Engineer: The target is PCu(A)C, a copper chaperone from Hyphomicrobiales, possibly just one domain of it. The site spans methionine-rich strands and neighbouring loops, and the binder is a nanobody.

Target sequence: MRNFIRILAASAALVYSSTAFAHEFSVGDIVINHPWTRATSPAAKVGGGYFEAVNNGTVDDRLVGASSPAASRVEIHKMEMADGIMKMRPVPDGMAIAGGDKIELAPGGYHLMLIDLTEPIREGDMVPVTLQFEMAGSVEVELVAGALGQAQSDHQGGSALSHDGED

Starting nanobody: QWQLVESGGGLVQAGGSLRLSCTASGFTISNHFFGWYRQTAGNEREWVAMIFPDGDTLYADSVKGRFTISRDNAKNTVYLQMNSLKPEDTAVYYCATIDIIRRGETSWGQGTPVTVSS

Here is the predicted structure of the unmutated complex.
């Protein structure tokens, strides 16, 4: 009885060790660092996805797409200034990652858009996303959901609190 | 059919504060990116701040630490809290939104003037 329990505990520890690796993923020569997202409000149907990808190889590659069971589709988008206006544009051809180079997906630059979320993202969720690289192939990563952005106030989802009525 | 209406502009002395509001009608803001822009006579619009659907924010360097963009989805409203105002902040302020679900088009409000006296 005790030996079987020890075997199960060791298996559980290995599983937890695997989840402790959750901030780093790899496929071929590509290493994915710090995949993250944020919690969404209950009414939101759009989420972001962010990470760093490093190409440790000599062969040029390209992030060509992504998918997730958490959304109807995932698109690569970029923020850019055009004619003094901040624009959000899809990047259908994906992002090149030359050998020895890296790319960063962050809120002010390139990012994933999880479109038509099946349910709100909650703080602490591990949101699965499959990244598609042209040369290295597919890799499943988990976006770690941080807190909802501090600049947002959302009282939906059972809270009827609307105490100030400003304006 | 749908529109953005800015309000809360006015005259304020340097060092003072104002809160601008941008209220949407005809659509709900939950899935929209919002930006604040400002324009002085004879110049192009200058980006000021942006808020994401998830509440992440970005700021132009000229306003970082003084301005705060926020959203209240229940009131269908986006705010710009402007503190420590300077005469250089004098402009007409516009809100704008991007609907990622509906092709990424930018839609604009009509603007609210802000004057900061020295």

How are its mutants judged?

Analyst: Each is compared with the parent, the best design so far. All structures and outcomes here are computed, not measured. Numbering runs sequentially along each chain and follows no antibody scheme.

Engineer: What happens with phenylalanine 52 to methionine plus aspartate 56 to lysine, in CDR2?

Analyst: Predicted affinity falls sharply. In the parent, Phe52 rests on the target's Met79 and Pro107, and Asp56 forms a salt bridge with target Arg38. Lysine could repel that arginine, but the mutant has no reliable modelled pose, and either mutation could be responsible.

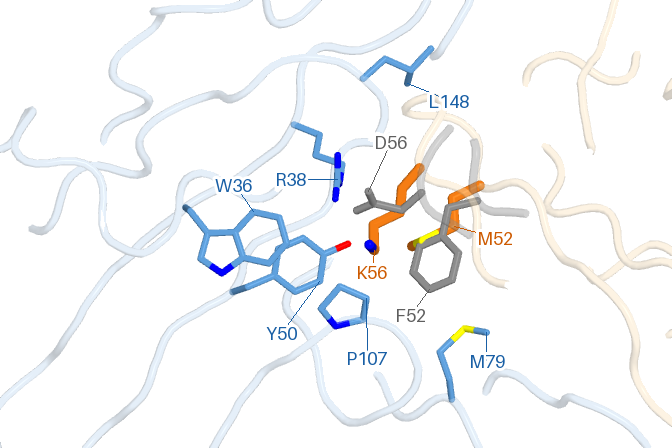
Phenylalanine 52 to methionine and aspartate 56 to lysine, with old side chains gray, new ones orange, and target residues including Arg38, Met79 and Pro107 blue. The close-ups each come from a single predicted structure, whose polar contacts are dashed; only those that persist from model to model count as bonds in the text.

Engineer: And asparagine 31 to glycine, in CDR1?

Analyst: That is predicted to be very damaging. Asn31 lies against the target's Lys45 and Val46 and hydrogen-bonds to their backbone. The mutant cannot be placed with confidence, plausibly because glycine has no side chain to make those bonds.

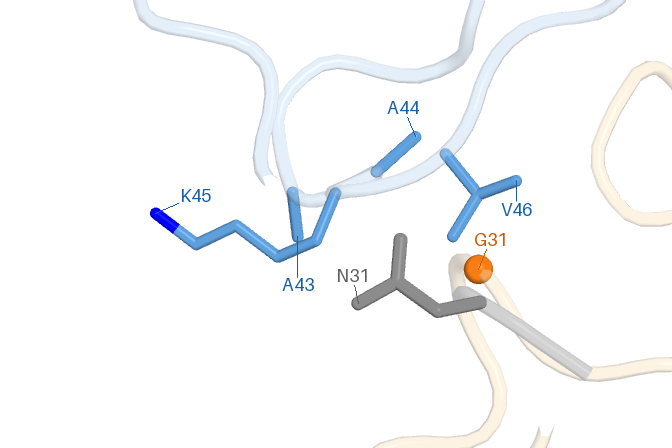
Asparagine 31 to glycine, beside target Ala43, Ala44, Lys45 and Val46.

Engineer: What about asparagine 31 to isoleucine with phenylalanine 52 to aspartate?

Analyst: Predicted binding is greatly reduced, again without a dependable pose. Isoleucine lacks the amide that bonds to the target backbone, while aspartate puts a charge where a ring meets the target's nonpolar Met79 and Pro107. Both may contribute.

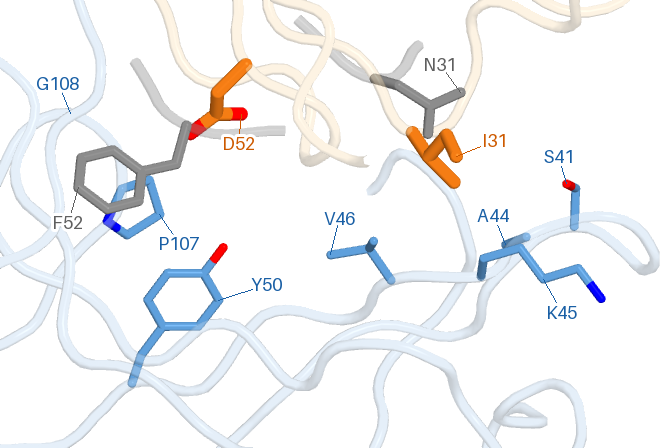
Asparagine 31 to isoleucine and phenylalanine 52 to aspartate, with target Lys45, Val46 and Pro107.

Engineer: How does aspartate 56 to threonine fare?

Analyst: Predicted affinity rises, and this mutant becomes the parent. The salt bridge to target Arg38 gives way to a hydrogen bond, and Thr56 also touches target Pro107. Threonine's hydroxyl and methyl groups probably suit a spot with both polar and nonpolar neighbours.

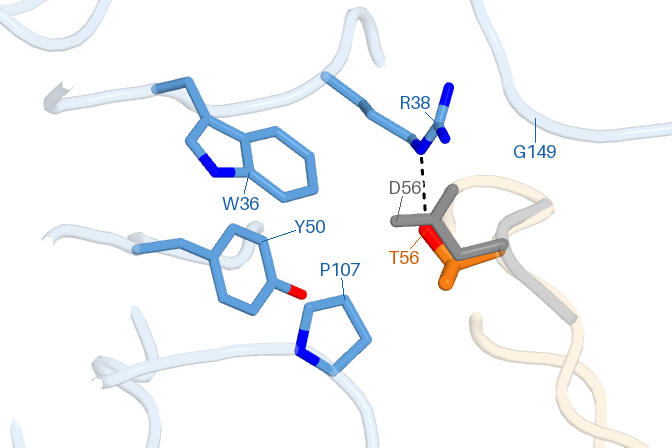
Aspartate 56 to threonine, near target Arg38, Tyr50 and Pro107.

Engineer: In CDR3, what does isoleucine 98 to leucine do?

Analyst: It is inferior by the score, so isoleucine stays. Ile98 only grazes target Met86, whereas leucine settles against target Met88 and the nanobody shifts. Binder Asn31 and Ile101 gain contacts, but Ser30, Asn73 and Ile100 lose theirs with the target's Ala43, Ser41 and Met88, respectively. The rearrangement seems to cost more than it returns.

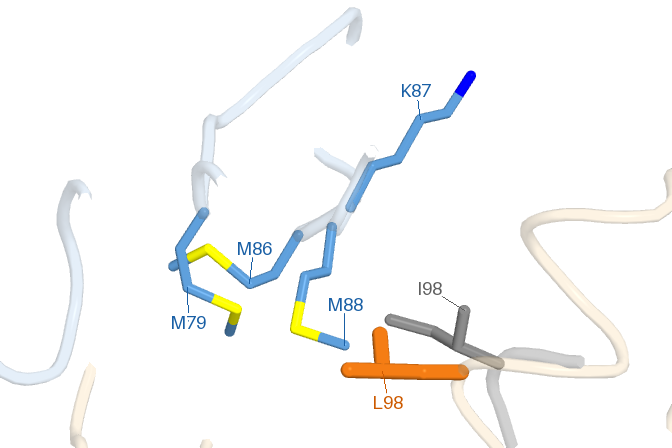
Isoleucine 98 to leucine, with target Met79, Met86, Lys87 and Met88.

Engineer: And asparagine 31 to alanine?

Analyst: The mutation is predicted to be very harmful. In this parent, Asn31 touches the target's Ala44 and Lys45 and bonds to the latter's backbone; alanine keeps no lasting contact. As with glycine, the likely cause is the missing amide.

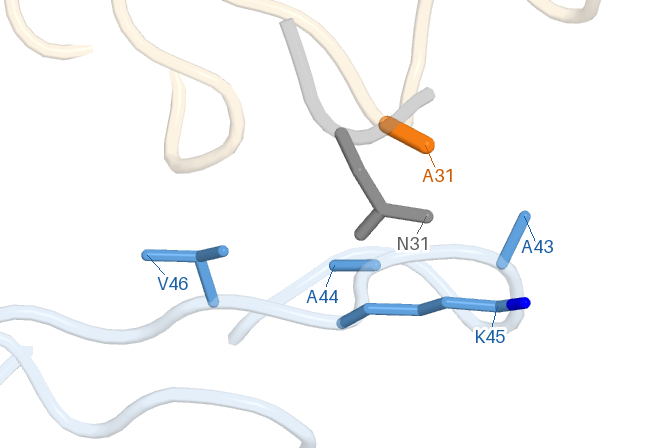
Asparagine 31 to alanine, beside target Ala44, Lys45 and Val46.

Engineer: What of serine 30 to valine in CDR1, with arginine 103 to glycine in CDR3?

Analyst: The pair is predicted to be advantageous, and both carry forward. Ser30 touches target Ala43, while valine reaches Ala44 too, a reasonable nonpolar match. Gly103 gives up arginine's salt bridge to target Glu75, the pose moves, and binder Asn73 loses its hydrogen bond to target Ser41. Neither mutation can be credited alone.

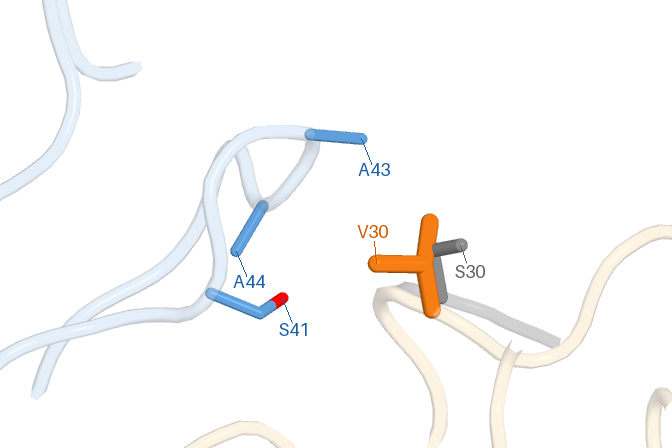
Serine 30 to valine, near target Ser41, Ala43 and Ala44.

Engineer: How about methionine 50 to phenylalanine with phenylalanine 52 to leucine, in CDR2?

Analyst: Predicted affinity falls steeply. Phe50 still meets the target's Met79 and Met86, but Leu52 keeps only Met79 and misses Pro107. The nanobody moves, regaining the Asn73 bond while losing a backbone hydrogen bond between its framework Trp47 and target Gly84. A rigid ring at 50, the shorter reach at 52, or both may spoil the fit.

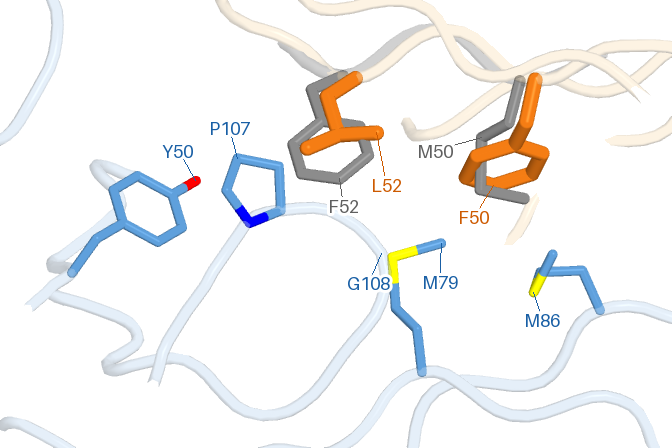
Methionine 50 to phenylalanine and phenylalanine 52 to leucine, with target Met79, Met86 and Pro107.

Engineer: What follows from isoleucine 100 to proline and threonine 106 to glutamine, in CDR3?

Analyst: Predicted binding is improved, making this the parent. Proline keeps target Val46 and trades Met88 for Met113. Thr106 has no stable partner, whereas the longer glutamine hydrogen-bonds to the backbone of target Met86. Elsewhere, binder Arg71 gains a backbone hydrogen bond to target Gln150 and binder Ile101 meets target Val46, though binder Leu58 leaves target Gly108. A stiffer loop and the added bonds could each help.

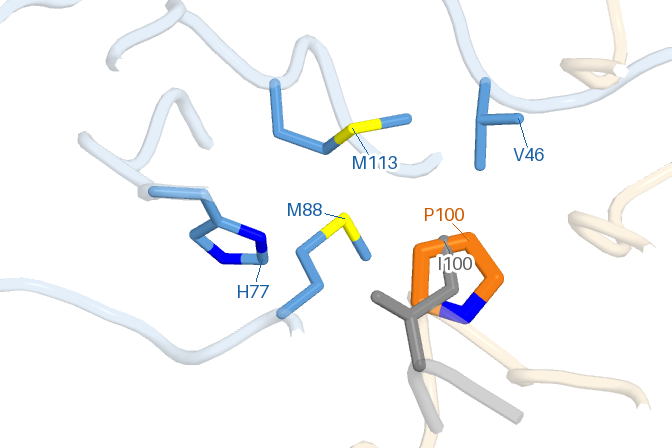
Isoleucine 100 to proline, among target Val46, His77, Met88 and Met113.

Engineer: And phenylalanine 33 to proline in CDR1, with proline 100 back to isoleucine?

Analyst: That mutant is far inferior by the score. Phe33 spans the target's Met79, Met88 and Met113, but proline reaches only Met88, and Ile100 swaps Met113 for Met88. In the altered pose, binder Met50 and Phe52 lose target Met79 and Pro107, respectively. Poorer coverage of the methionines is a plausible cause, although the two mutations are not separated.

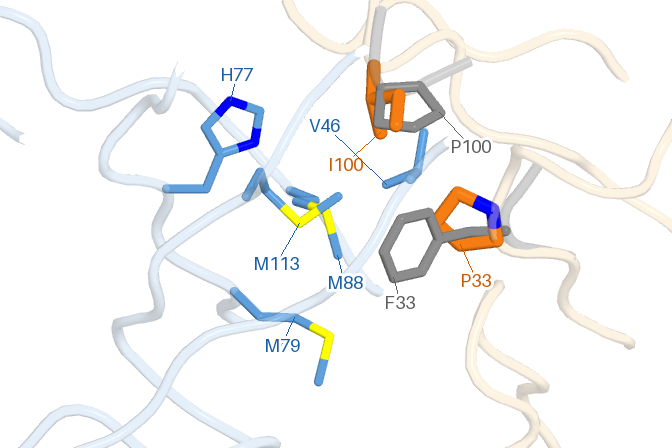
Phenylalanine 33 to proline and proline 100 to isoleucine, with target Met79, Met88 and Met113.

Engineer: What about aspartate 54 to leucine in CDR2, with glutamine 106 to phenylalanine?

Analyst: Together they are predicted to be highly damaging. Leu54 retains the contact with target Arg38 and the backbone bond to Gly149, and adds target Thr40 and Gly47. Phe106 leans on target Met86, but its ring cannot replace glutamine's hydrogen bond. The pose shifts, binder Phe33 leaves target Met79, and binder Arg71 loses its bond. Extra nonpolar contact apparently does not compensate.

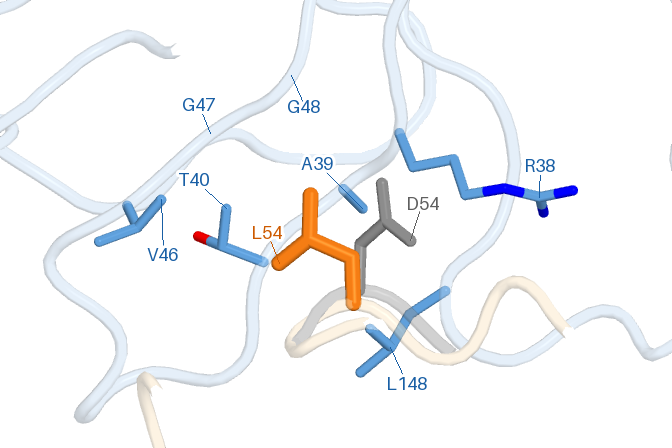
Aspartate 54 to leucine, near target Arg38, Thr40 and Gly47.

Engineer: How do phenylalanine 52 to tyrosine and threonine 57 to valine fare, in CDR2?

Analyst: Predicted binding is essentially unchanged, so the parent stays. Tyrosine keeps the ring on the target's Met79 and Pro107 and adds a hydrogen bond to the Gly108 backbone. Val57 loses threonine's faint touch on target Ala151, and binder Arg71 loses its bond. Gains and losses may cancel.

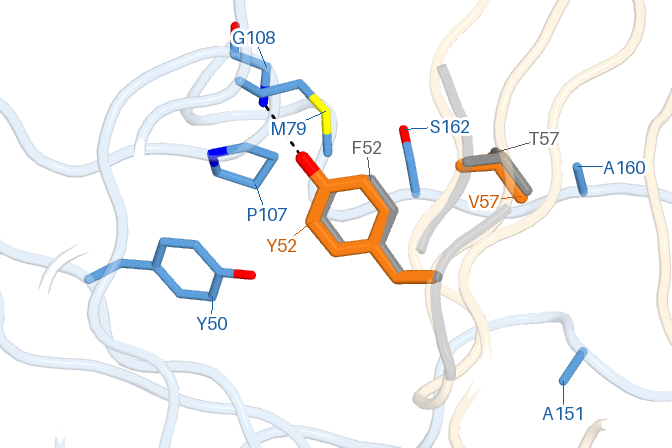
Phenylalanine 52 to tyrosine and threonine 57 to valine, with target Met79, Pro107, Gly108 and Ala151.

Engineer: And asparagine 31 to aspartate, with threonine 56 back to aspartate?

Analyst: Predicted affinity falls. Asp31 keeps asparagine's contacts, adding target Ala44 and a bond to the backbone of target Val46. Asp56 recovers the salt bridge to target Arg38 but loses Pro107. The earlier preference for threonine suggests that the reversal contributes, which leaves the effect of Asp31 uncertain.

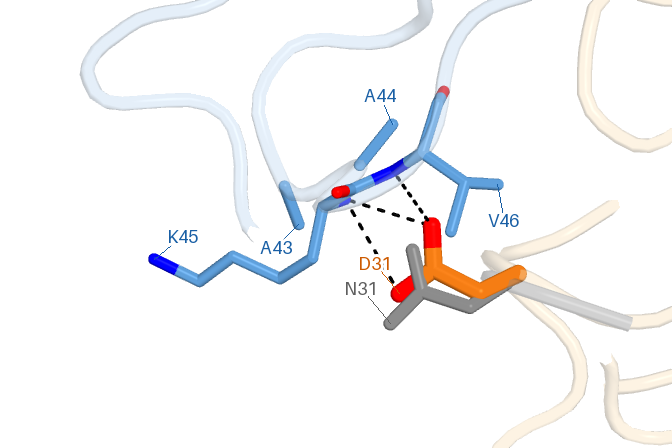
Asparagine 31 to aspartate, beside target Ala44, Lys45 and Val46.

Engineer: What does valine 30 to isoleucine do?

Analyst: It is predicted to be harmless but brings no gain, so valine remains. Both side chains sit against the target's Ala43 and Ala44, and the extra carbon finds no new partner.

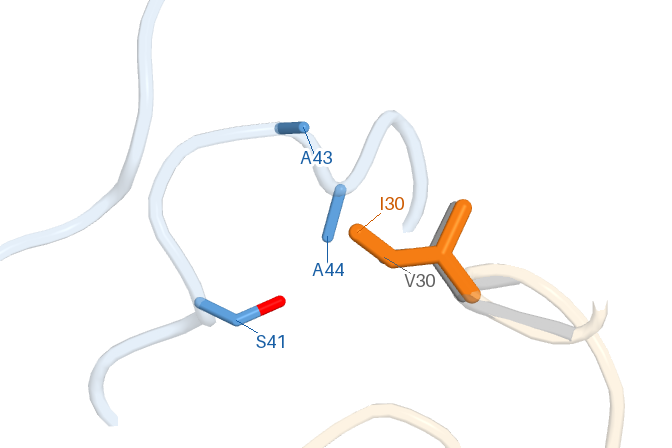
Valine 30 to isoleucine, near target Ser41, Ala43 and Ala44.

Engineer: What about leucine 58 to tyrosine in CDR2, with isoleucine 98 to tyrosine?

Analyst: Predicted binding is strongly reduced. Leu58 touches target Pro107; tyrosine adds Met79 and Gly108, bonding to the latter's backbone. Tyr98 meets target Met88, as isoleucine does in this parent. However, the nanobody shifts, and its Phe33 and Thr56 lose target Met79 and Pro107, respectively. The larger rings may displace their neighbours, though the contacts alone do not explain so large a drop.

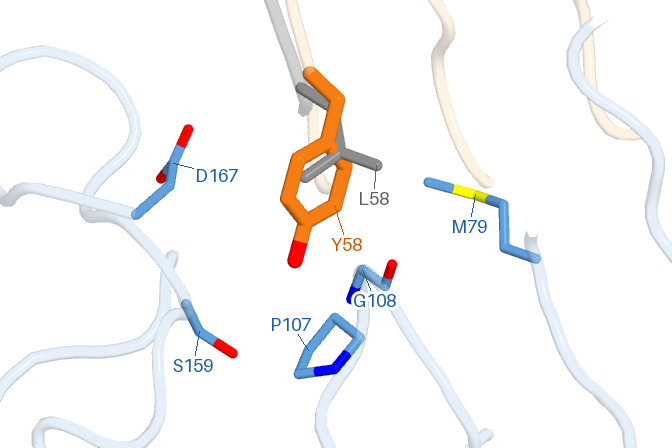
Leucine 58 to tyrosine, with target Met79, Pro107 and Gly108.

Engineer: Which design comes out best overall?

Analyst: The one combining serine 30 to valine, aspartate 56 to threonine, isoleucine 100 to proline, arginine 103 to glycine and threonine 106 to glutamine. It is far superior to the start by the score, and its interface is predicted with confidence.

Its sequence: QWQLVESGGGLVQAGGSLRLSCTASGFTIVNHFFGWYRQTAGNEREWVAMIFPDGTTLYADSVKGRFTISRDNAKNTVYLQMNSLKPEDTAVYYCATIDPIRGGEQSWGQGTPVTVSS

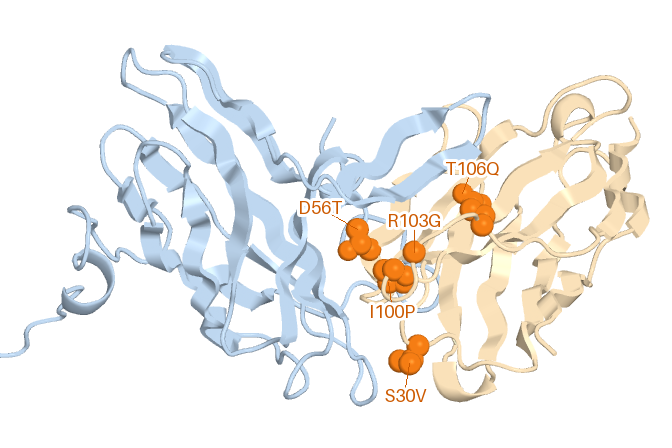
The whole final complex, with the target pale blue, the binder pale orange and side chains that differ from the start as orange spheres.

Engineer: So what does this target want from a binder?

Analyst: The predictions favor nonpolar cover for the target's methionines, supplied by the binder's Phe33, Trp47, Met50, Phe52, Ile98 and Pro100. An aromatic ring appears to suit position 52, where tyrosine is also tolerated in the pairing tried. Valine or isoleucine at binder position 30 fits against the target's Ala43 and Ala44.

Around that core, they favor polar side chains that reach the target's backbone. Binder Asn31 has the clearest support, while Tyr37 and Gln106 both bond to target Met86. At binder position 56, threonine is preferred to aspartate, despite aspartate's salt bridge.

They disfavor glycine or alanine at 31 and leucine at 98. On the less direct evidence of paired mutations, they also disfavor removing the rings at 33 or 52, adding rings at 50, 58 or 98, and making 54 and 106 nonpolar together. Several such mutants gain a local contact yet fall in predicted affinity, so each new contact needs weighing against what the rest of the interface loses.